# Tuning a helical minibinder against a DUF1311 protein

The target was a DUF1311 domain-containing protein from the bacterial family Comamonadaceae.

Target sequence: MTSFAACASAASPPASISPYALREECSAFSQAGMHDCLAKKAASSQKELRQAEERATDTLSKWDEDGKYVSQSKSRLATSIKDFSKYRDTQCDFQASLSGGGAGNSREIGRLACVSELNYVRARQLLEAVNDLPLK

Its site combined helical residues, including Tyr20, Arg23, Gln31, Met34, Asn105 and Ser106, with two loops: one from Ser27 to Ser30, and a glycine-rich one from Gly100 to Gly104. The binder, 75 residues long, faced this surface with two helices.

Starting binder: SPTRTALAIVRFEIKIADKKIEKVDAELEEAEASGNEEATKAASKRLEELNEQWKALNKALIALEPEAEEERRRQ

This is the structural model for those sequences.
Amino acid sequence: MTSFAACASAASPPASISPYALREECSAFSQAGMHDCLAKKAASSQKELRQAEERATDTLSKWDEDGKYVSQSKSRLATSIKDFSKYRDTQCDFQASLSGGGAGNSREIGRLACVSELNYVRARQLLEAVNDLPLK
Amino acid sequence: SPTRTALAIVRFEIKIADKKIEKVDAELEEAEASGNEEATKAASKRLEELNEQWKALNKALIALEPEAEEERRRQ
Repeated sequence: MTSFAACASAASPPASISPYALREECSAFSQAGMHDCLAKKAASSQKELRQAEERATDTLSKWDEDGKYVSQSKSRLATSIKDFSKYRDTQCDFQASLSGGGAGNSREIGRLACVSELNYVRARQLLEAVNDLPLK
Repeated sequence: SPTRTALAIVRFEIKIADKKIEKVDAELEEAEASGNEEATKAASKRLEELNEQWKALNKALIALEPEAEEERRRQ
């Protein structure tokens, strides 16, 4: 029907949000290359999360609901955003620590994969949560 | 289980490879800073060899971790 369907213009999302898929996407490189690949994915995932947080907030502003409840949901979202950021950082630090003593660059590689996964999963959850709200 | 045993071995070998890579990275940096071409070439070749070993271990890890998770889920 449209030429846009033939253009492959949509960026491919990660093939899977699992930590194994993210590491596999970076697995062809040396250790330093894998670190850099995952550092870029972590940065991209943070951008994706920030965009989802903004979009979720904007969607709540358009929600066809009494202003009292719109305000309450926006306040709850703001708290949830802050708590997620803390949870992600402490959880990924914990998982990376399970490499134990002697671990070096492979520990940081694992931490970056953890951060990336949690950010992508959270971004999807936020968008899904507001996706079906009736808008004004 | 054989999968969990293999995973433990791979994780242990990765720690050893990490230490070796860190040491050779430091040696390469020092050789480059001092302009020592022979030392730079030797460290660079050694680093290439270690990265091939690390890459093989990392691929094994990526393959084994989902299998170990699946095995645990069945128990």

All structures and binding outcomes here came from computer prediction, not from measurement. Each trial made one or more swaps in the reference, meaning the best binder up to that point.

## 1. Position 18

With aspartate 18 changed to alanine, the predicted complex appeared far less stable than the reference. From the binder's first helix, Asp18 had hydrogen-bonded to the target's Gln31 and Ser106, and to the backbone at Gly104 and Ser106. Alanine's methyl group can make none of these bonds, which probably explains why no reliable binding arrangement emerged.

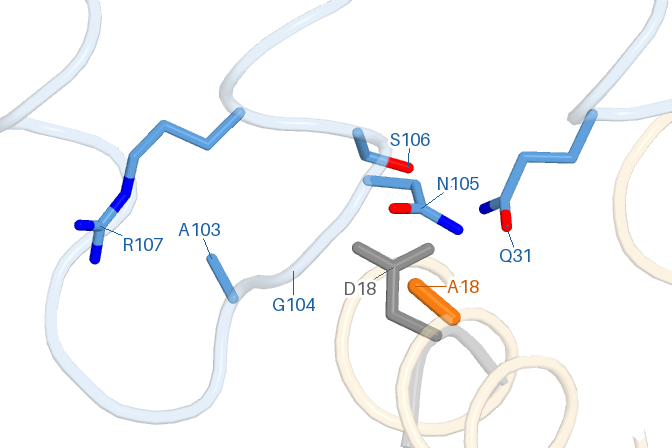
Aspartate 18 to alanine, overlaid on the reference pose near target Gln31 and Ser106, with the old side chain gray, the new one orange and target residues blue. Dashes in these pictures mark polar contacts in a single prediction; the text follows the consensus of the predictions, so the two can differ.

## 2. Positions 21, 26 and 66

Swapping isoleucine 21 to leucine, alanine 26 to lysine and proline 66 to alanine improved predicted affinity over the reference. Leu21 settled against the target's Gln31, which isoleucine had only grazed. Position 26 made no lasting contact, and Ala66 mostly gave up proline's packing on target Tyr20. Elsewhere, binder Glu69 reached Tyr20 and binder Lys55 bonded to the backbone of target Ala28. No single swap could be credited, and all three were carried forward.

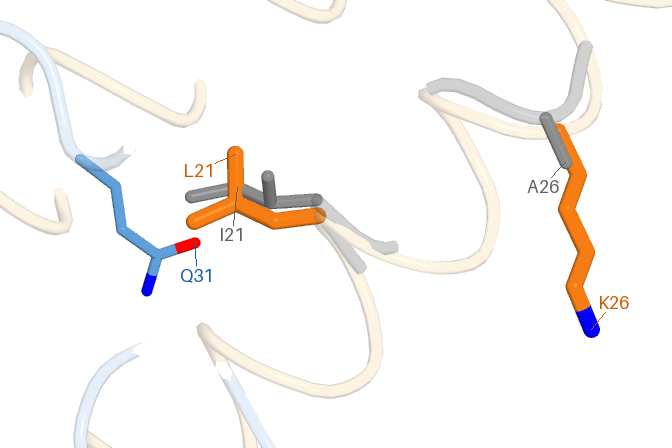
Isoleucine 21 to leucine and alanine 26 to lysine, with target Gln31.

## 3. Position 18

Relative to the reference, aspartate 18 to arginine made the modelled interaction much weaker. No dependable pose remained. Arginine is long, positive and a hydrogen-bond donor, so it was probably a poor substitute for a short acceptor next to the target's Gln31 and Ser106.

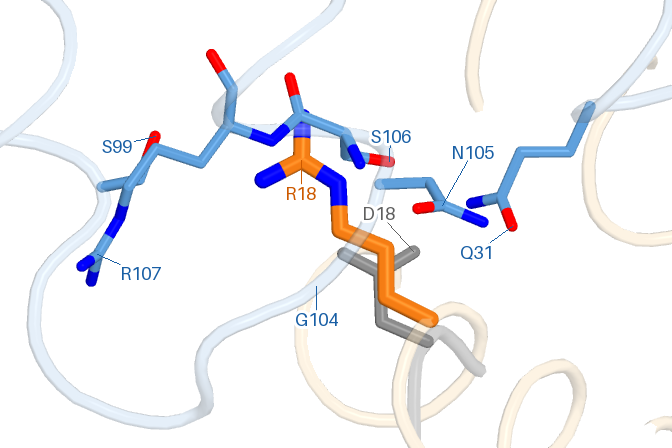
Aspartate 18 to arginine, overlaid on the reference pose near target Gln31 and Ser106.

## 4. Positions 22, 54 and 63

The variant with glutamate 22 to glutamine, tryptophan 54 to tyrosine and alanine 63 to lysine was predicted to associate far less readily than the reference. It could not be placed with confidence. Binder Glu22 and Ala63 had made little or no contact, whereas Trp54 had rested against target Ser30, Gln31, Met34 and Ile109 and bonded to Ser106. Tyrosine's smaller ring was therefore the likeliest cause, though it was not tested alone.

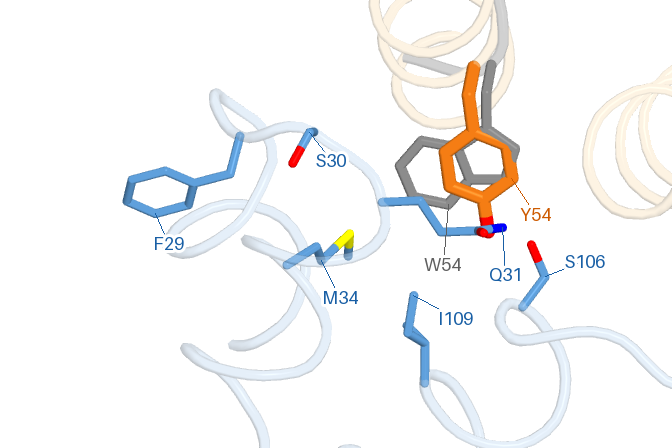
Tryptophan 54 to tyrosine, overlaid on the reference pose near target Ser30, Gln31 and Met34.

## 5. Position 66

Given alanine 66 to glutamate, predicted binding rose. Alanine had only brushed the target's Tyr20, while glutamate packed against it. The longer side chain plausibly offered its methylene groups to the ring while leaving its charge in water. This variant became the reference.

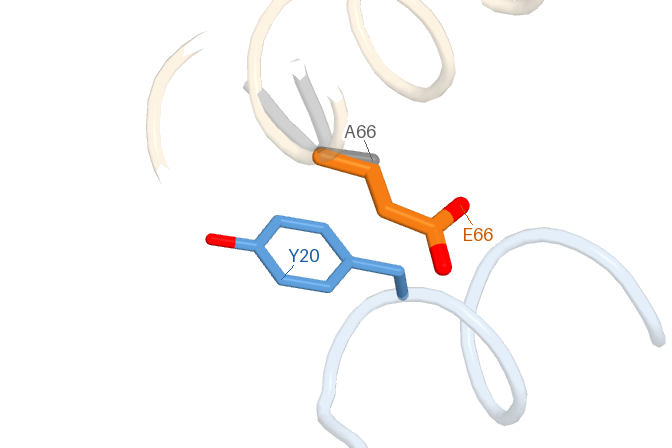
Alanine 66 to glutamate, beside target Tyr20.

## 6. Positions 18, 66 and 69

Computationally, a binder carrying aspartate 18 to tryptophan, glutamate 66 to phenylalanine and glutamate 69 to valine bound much less favorably than the reference. No trustworthy pose was found. The swaps removed the acid that bonded to target Gln31 and Ser106, along with both glutamates that met target Tyr20. Losing Asp18 could have sufficed, judging from the earlier trials, so this said little about the other two.

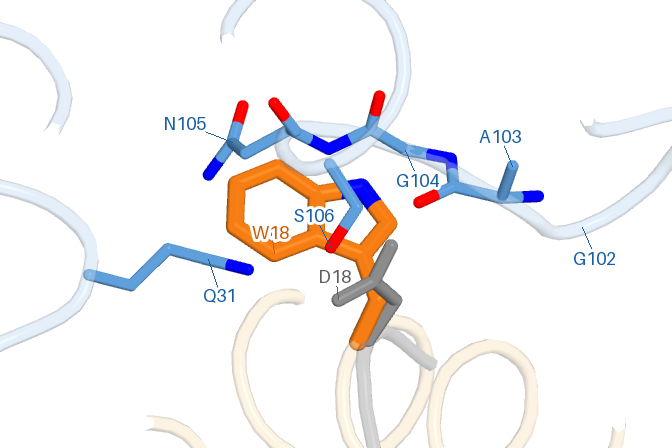
Aspartate 18 to tryptophan, overlaid on the reference pose near target Gln31 and Ser106.

## 7. Positions 25, 27 and 69

Carrying aspartate 25 to glutamate, glutamate 27 to aspartate and glutamate 69 to aspartate, the modelled complex appeared more stable than the reference. Each swap kept the charge and altered only the reach. Glu25 began to graze target Gln31 and Asn105, position 27 still had no steady partner, and Asp69 preserved the hydrogen bond and packing with target Tyr20. These small changes did not clearly explain the gain. All three swaps were kept.

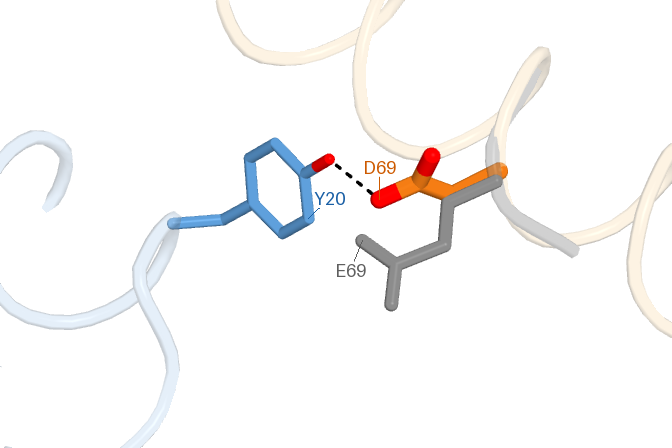
Glutamate 69 to aspartate, beside target Tyr20.

## 8. Position 56

In silico, alanine 56 to proline improved affinity over the reference. Neither residue held a contact with the target, but the interface rearranged. Binder Glu25 bonded to target Asn105, Lys59 bonded to target Ser27, and Lys55 packed against target Phe29, while binder Asp18 lost its backbone bonds to the target. Proline often bends a helix, so it may have repositioned the binder's second helix. The swap joined the reference.

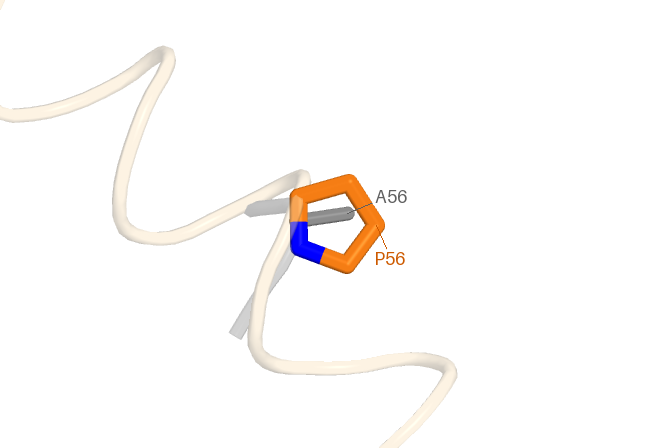
Alanine 56 to proline, with no target residue close enough to draw.

## 9. Position 69

Relative to the reference, aspartate 69 to proline greatly weakened the predicted interaction. Asp69 had packed against and hydrogen-bonded to the target's Tyr20, and proline did neither. The binder shifted, parting its Lys15 from the backbone of target Gly101 and its Lys59 from target Ser27. The missing polar group, a distorted helix, or both may have been responsible.

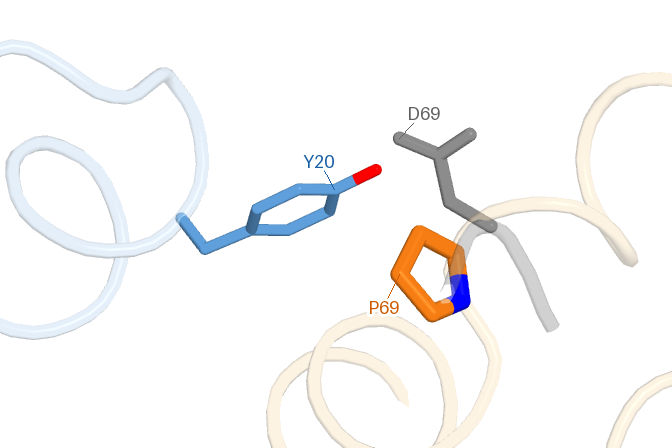
Aspartate 69 to proline, with target Tyr20.

## 10. Positions 19, 65 and 66

With lysine 19 to histidine, glutamate 65 to valine and glutamate 66 to leucine, the binder was expected to associate far less readily than the reference. Position 19 still only skimmed target Gly102. Val65 packed against target Tyr20 but could not keep glutamate's salt bridge to target Arg23, and Leu66 left Tyr20 to graze target Ser18. The pose moved, and binder Lys15 and Lys59 lost their hydrogen bonds. Hydrophobic contact seemed a poor trade for these acids, although the swaps could not be judged separately.

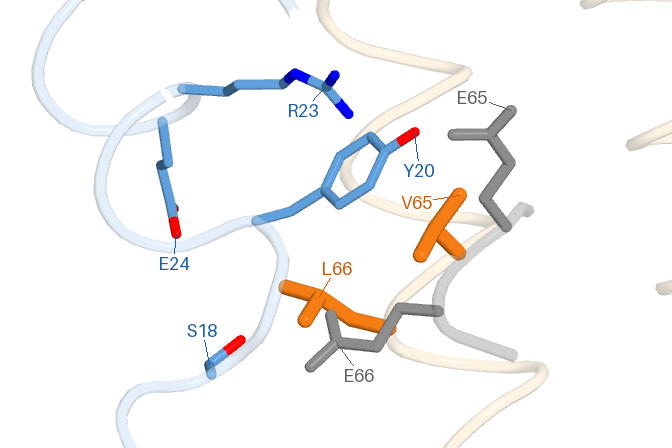
Glutamate 65 to valine and glutamate 66 to leucine, near target Ser18, Tyr20 and Arg23.

## 11. Position 18

Given aspartate 18 to serine, predicted binding dropped, though less steeply than with alanine or arginine. Serine kept hydrogen bonds to target Gln31 and Ser106 but lost the packing on target Ala103, which binder Glu22 took up. Binder Lys15 also released target Gly101. A small hydroxyl apparently did part of aspartate's job, without its charge or reach.

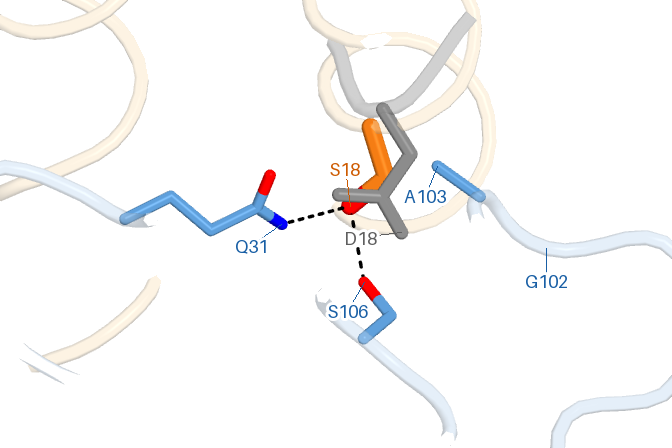
Aspartate 18 to serine, near target Gln31, Ala103 and Ser106.

## 12. Position 21

Computationally, the leucine 21 to aspartate variant bound far less favorably than the reference. Leucine had lain against the target's Gln31, whereas aspartate met target Ser30 in a shifted pose. Despite new packing elsewhere, binder Asp18 lost its bond to Gln31 and its contact with target Ala103. A nonpolar side chain here may have helped hold Gln31 within reach of Asp18.

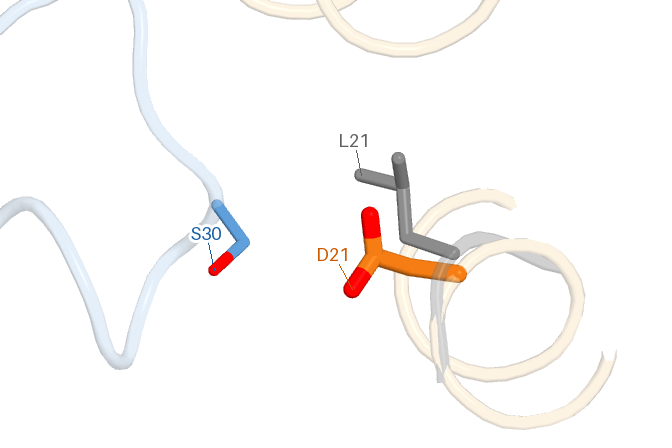
Leucine 21 to aspartate near target Ser30, with the reference binder overlaid on the new pose.

## 13. Positions 15, 21 and 54

Carrying lysine 15 to tyrosine, leucine 21 to glutamate and tryptophan 54 to tyrosine, the computed complex appeared much less stable than the reference. It had no convincing pose. Binder Lys15 had bonded to the backbone of target Gly101, and Leu21 and Trp54 had both packed against target Gln31. The result echoed the earlier losses with an acid at 21 and with tyrosine at 54, without isolating either.

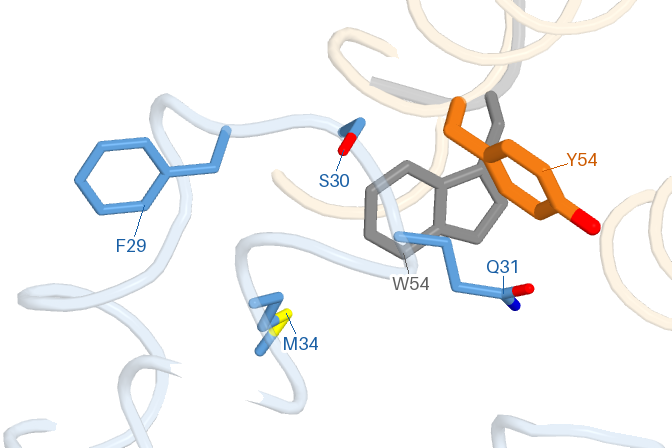
Tryptophan 54 to tyrosine, overlaid on the reference pose near target Phe29, Ser30, Gln31 and Met34.

## 14. Position 55

In silico, lysine 55 to serine lowered affinity relative to the reference. Lysine had packed against the target's Phe29, while serine only brushed Phe29 and Ala28. Binder Glu52 picked up contact with Phe29, but Lys15 and Lys59 lost their hydrogen bonds. Lysine's long hydrocarbon stem probably mattered, since it can cover an aromatic ring in a way serine cannot.

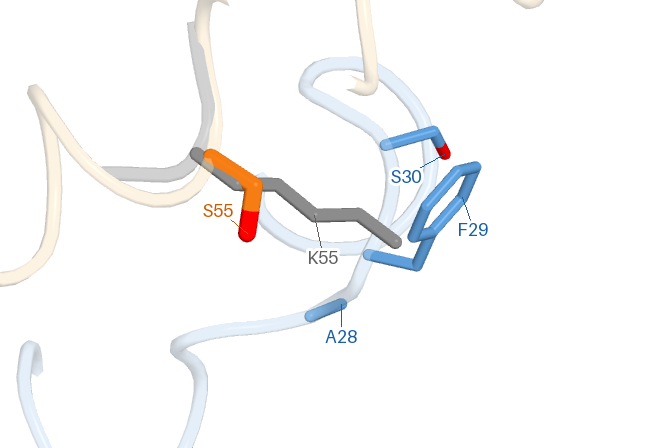
Lysine 55 to serine, near target Ala28 and Phe29.

## 15. Position 58

Relative to the reference, asparagine 58 to serine made the modelled interaction far weaker. Asn58 had rested against the target's Met34, one helical turn from binder Trp54, and the variant found no reliable pose. The shorter serine may have left a gap, although that packing alone hardly explained so large a loss.

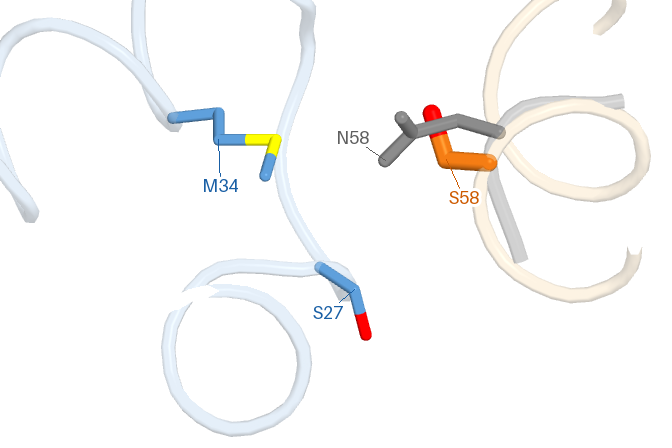
Asparagine 58 to serine, overlaid on the reference pose near target Ser27 and Met34.

## 16. Positions 15, 18 and 69

The variant with lysine 15 to serine, aspartate 18 to threonine and aspartate 69 to proline was predicted to associate much less readily than the reference. Ser15 lost the bond to target Gly101 and merely skimmed Gly102. Thr18 bonded to target Gln31 but no longer to Ser106, and Pro69 only grazed target Tyr20. Binder Glu25 also let go of target Asn105. Pro69 had been costly alone, so the share of the other swaps was unclear.

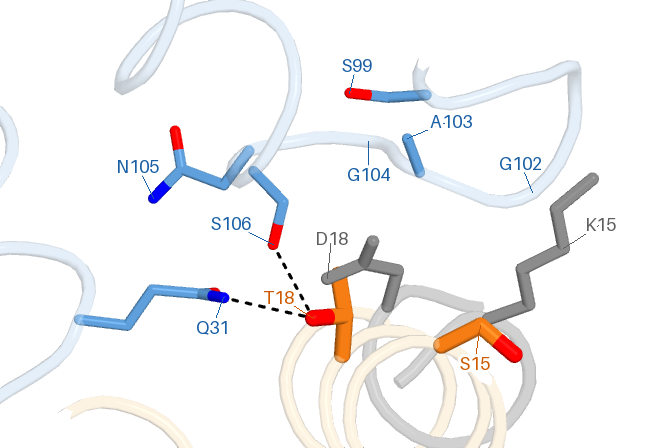
Aspartate 18 to threonine and lysine 15 to serine, near target Gln31, Gly102 and Ser106.

## 17. Positions 25, 51 and 69

Given glutamate 25 to glutamine, asparagine 51 to serine and aspartate 69 to phenylalanine, predicted binding dropped sharply. No credible pose remained. Binder Glu25 had bonded to target Asn105, Asn51 to the backbone of target Gln31, and Asp69 to target Tyr20. Removing a charge, shortening a side chain and replacing an acceptor with a ring could each have contributed.

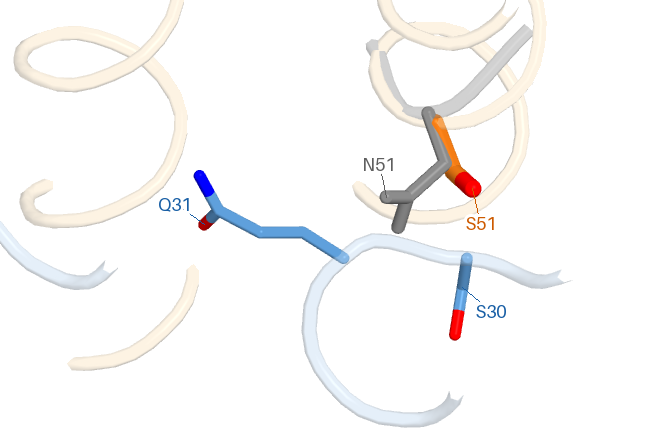
Asparagine 51 to serine, overlaid on the reference pose near target Ser30 and Gln31.

## What the predictions favor

The best design was the reference established in trial 8. It differed from the start by Leu21, Glu25, Lys26, Asp27, Pro56, Glu66 and Asp69, and was predicted to bind far better, with a confidently modelled interface.

Final binder: SPTRTALAIVRFEIKIADKKLEKVEKDLEEAEASGNEEATKAASKRLEELNEQWKPLNKALIALEEEADEERRRQ

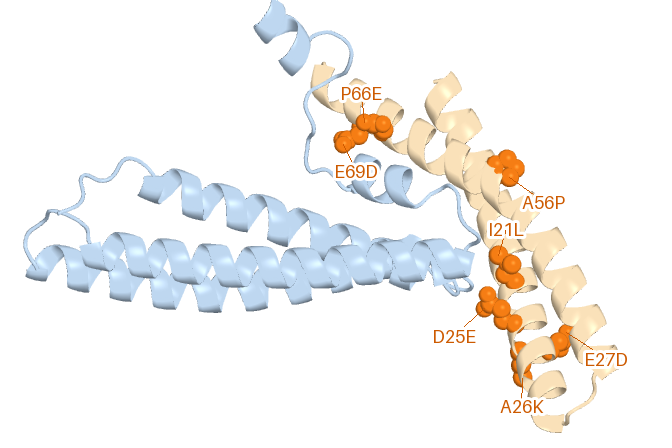
The whole final complex, with the target pale blue, the binder pale orange and side chains that differ from the start as orange spheres.

On the binder's first helix, the predictions favored a short acid at 18 for the target's Gln31 and Ser106, and a nonpolar leucine at 21 against Gln31. Binder Lys15 and Glu25 added hydrogen bonds to target Gly101 and Asn105, though neither was tested alone.

On the second helix, they favored asparagine at 58 against target Met34, a long side chain at 55 over target Phe29, and proline at 56 despite its lack of contact. Binder Asn51 and Trp54 covered the target around Ser30 and Gln31, Lys59 bonded to target Ser27, and Ile62 lay against target Tyr20 and Arg23. Acids suited the far end: binder Glu65 paired with Arg23, while Glu66 and Asp69 met Tyr20.

The clearest things to avoid were replacing Asp18, putting an acid at 21, shortening 55 or 58 to serine, and placing proline at 69. Tyrosine at 54 and hydrophobic residues at 65, 66 or 69 also accompanied weaker predicted binding, but only alongside other swaps.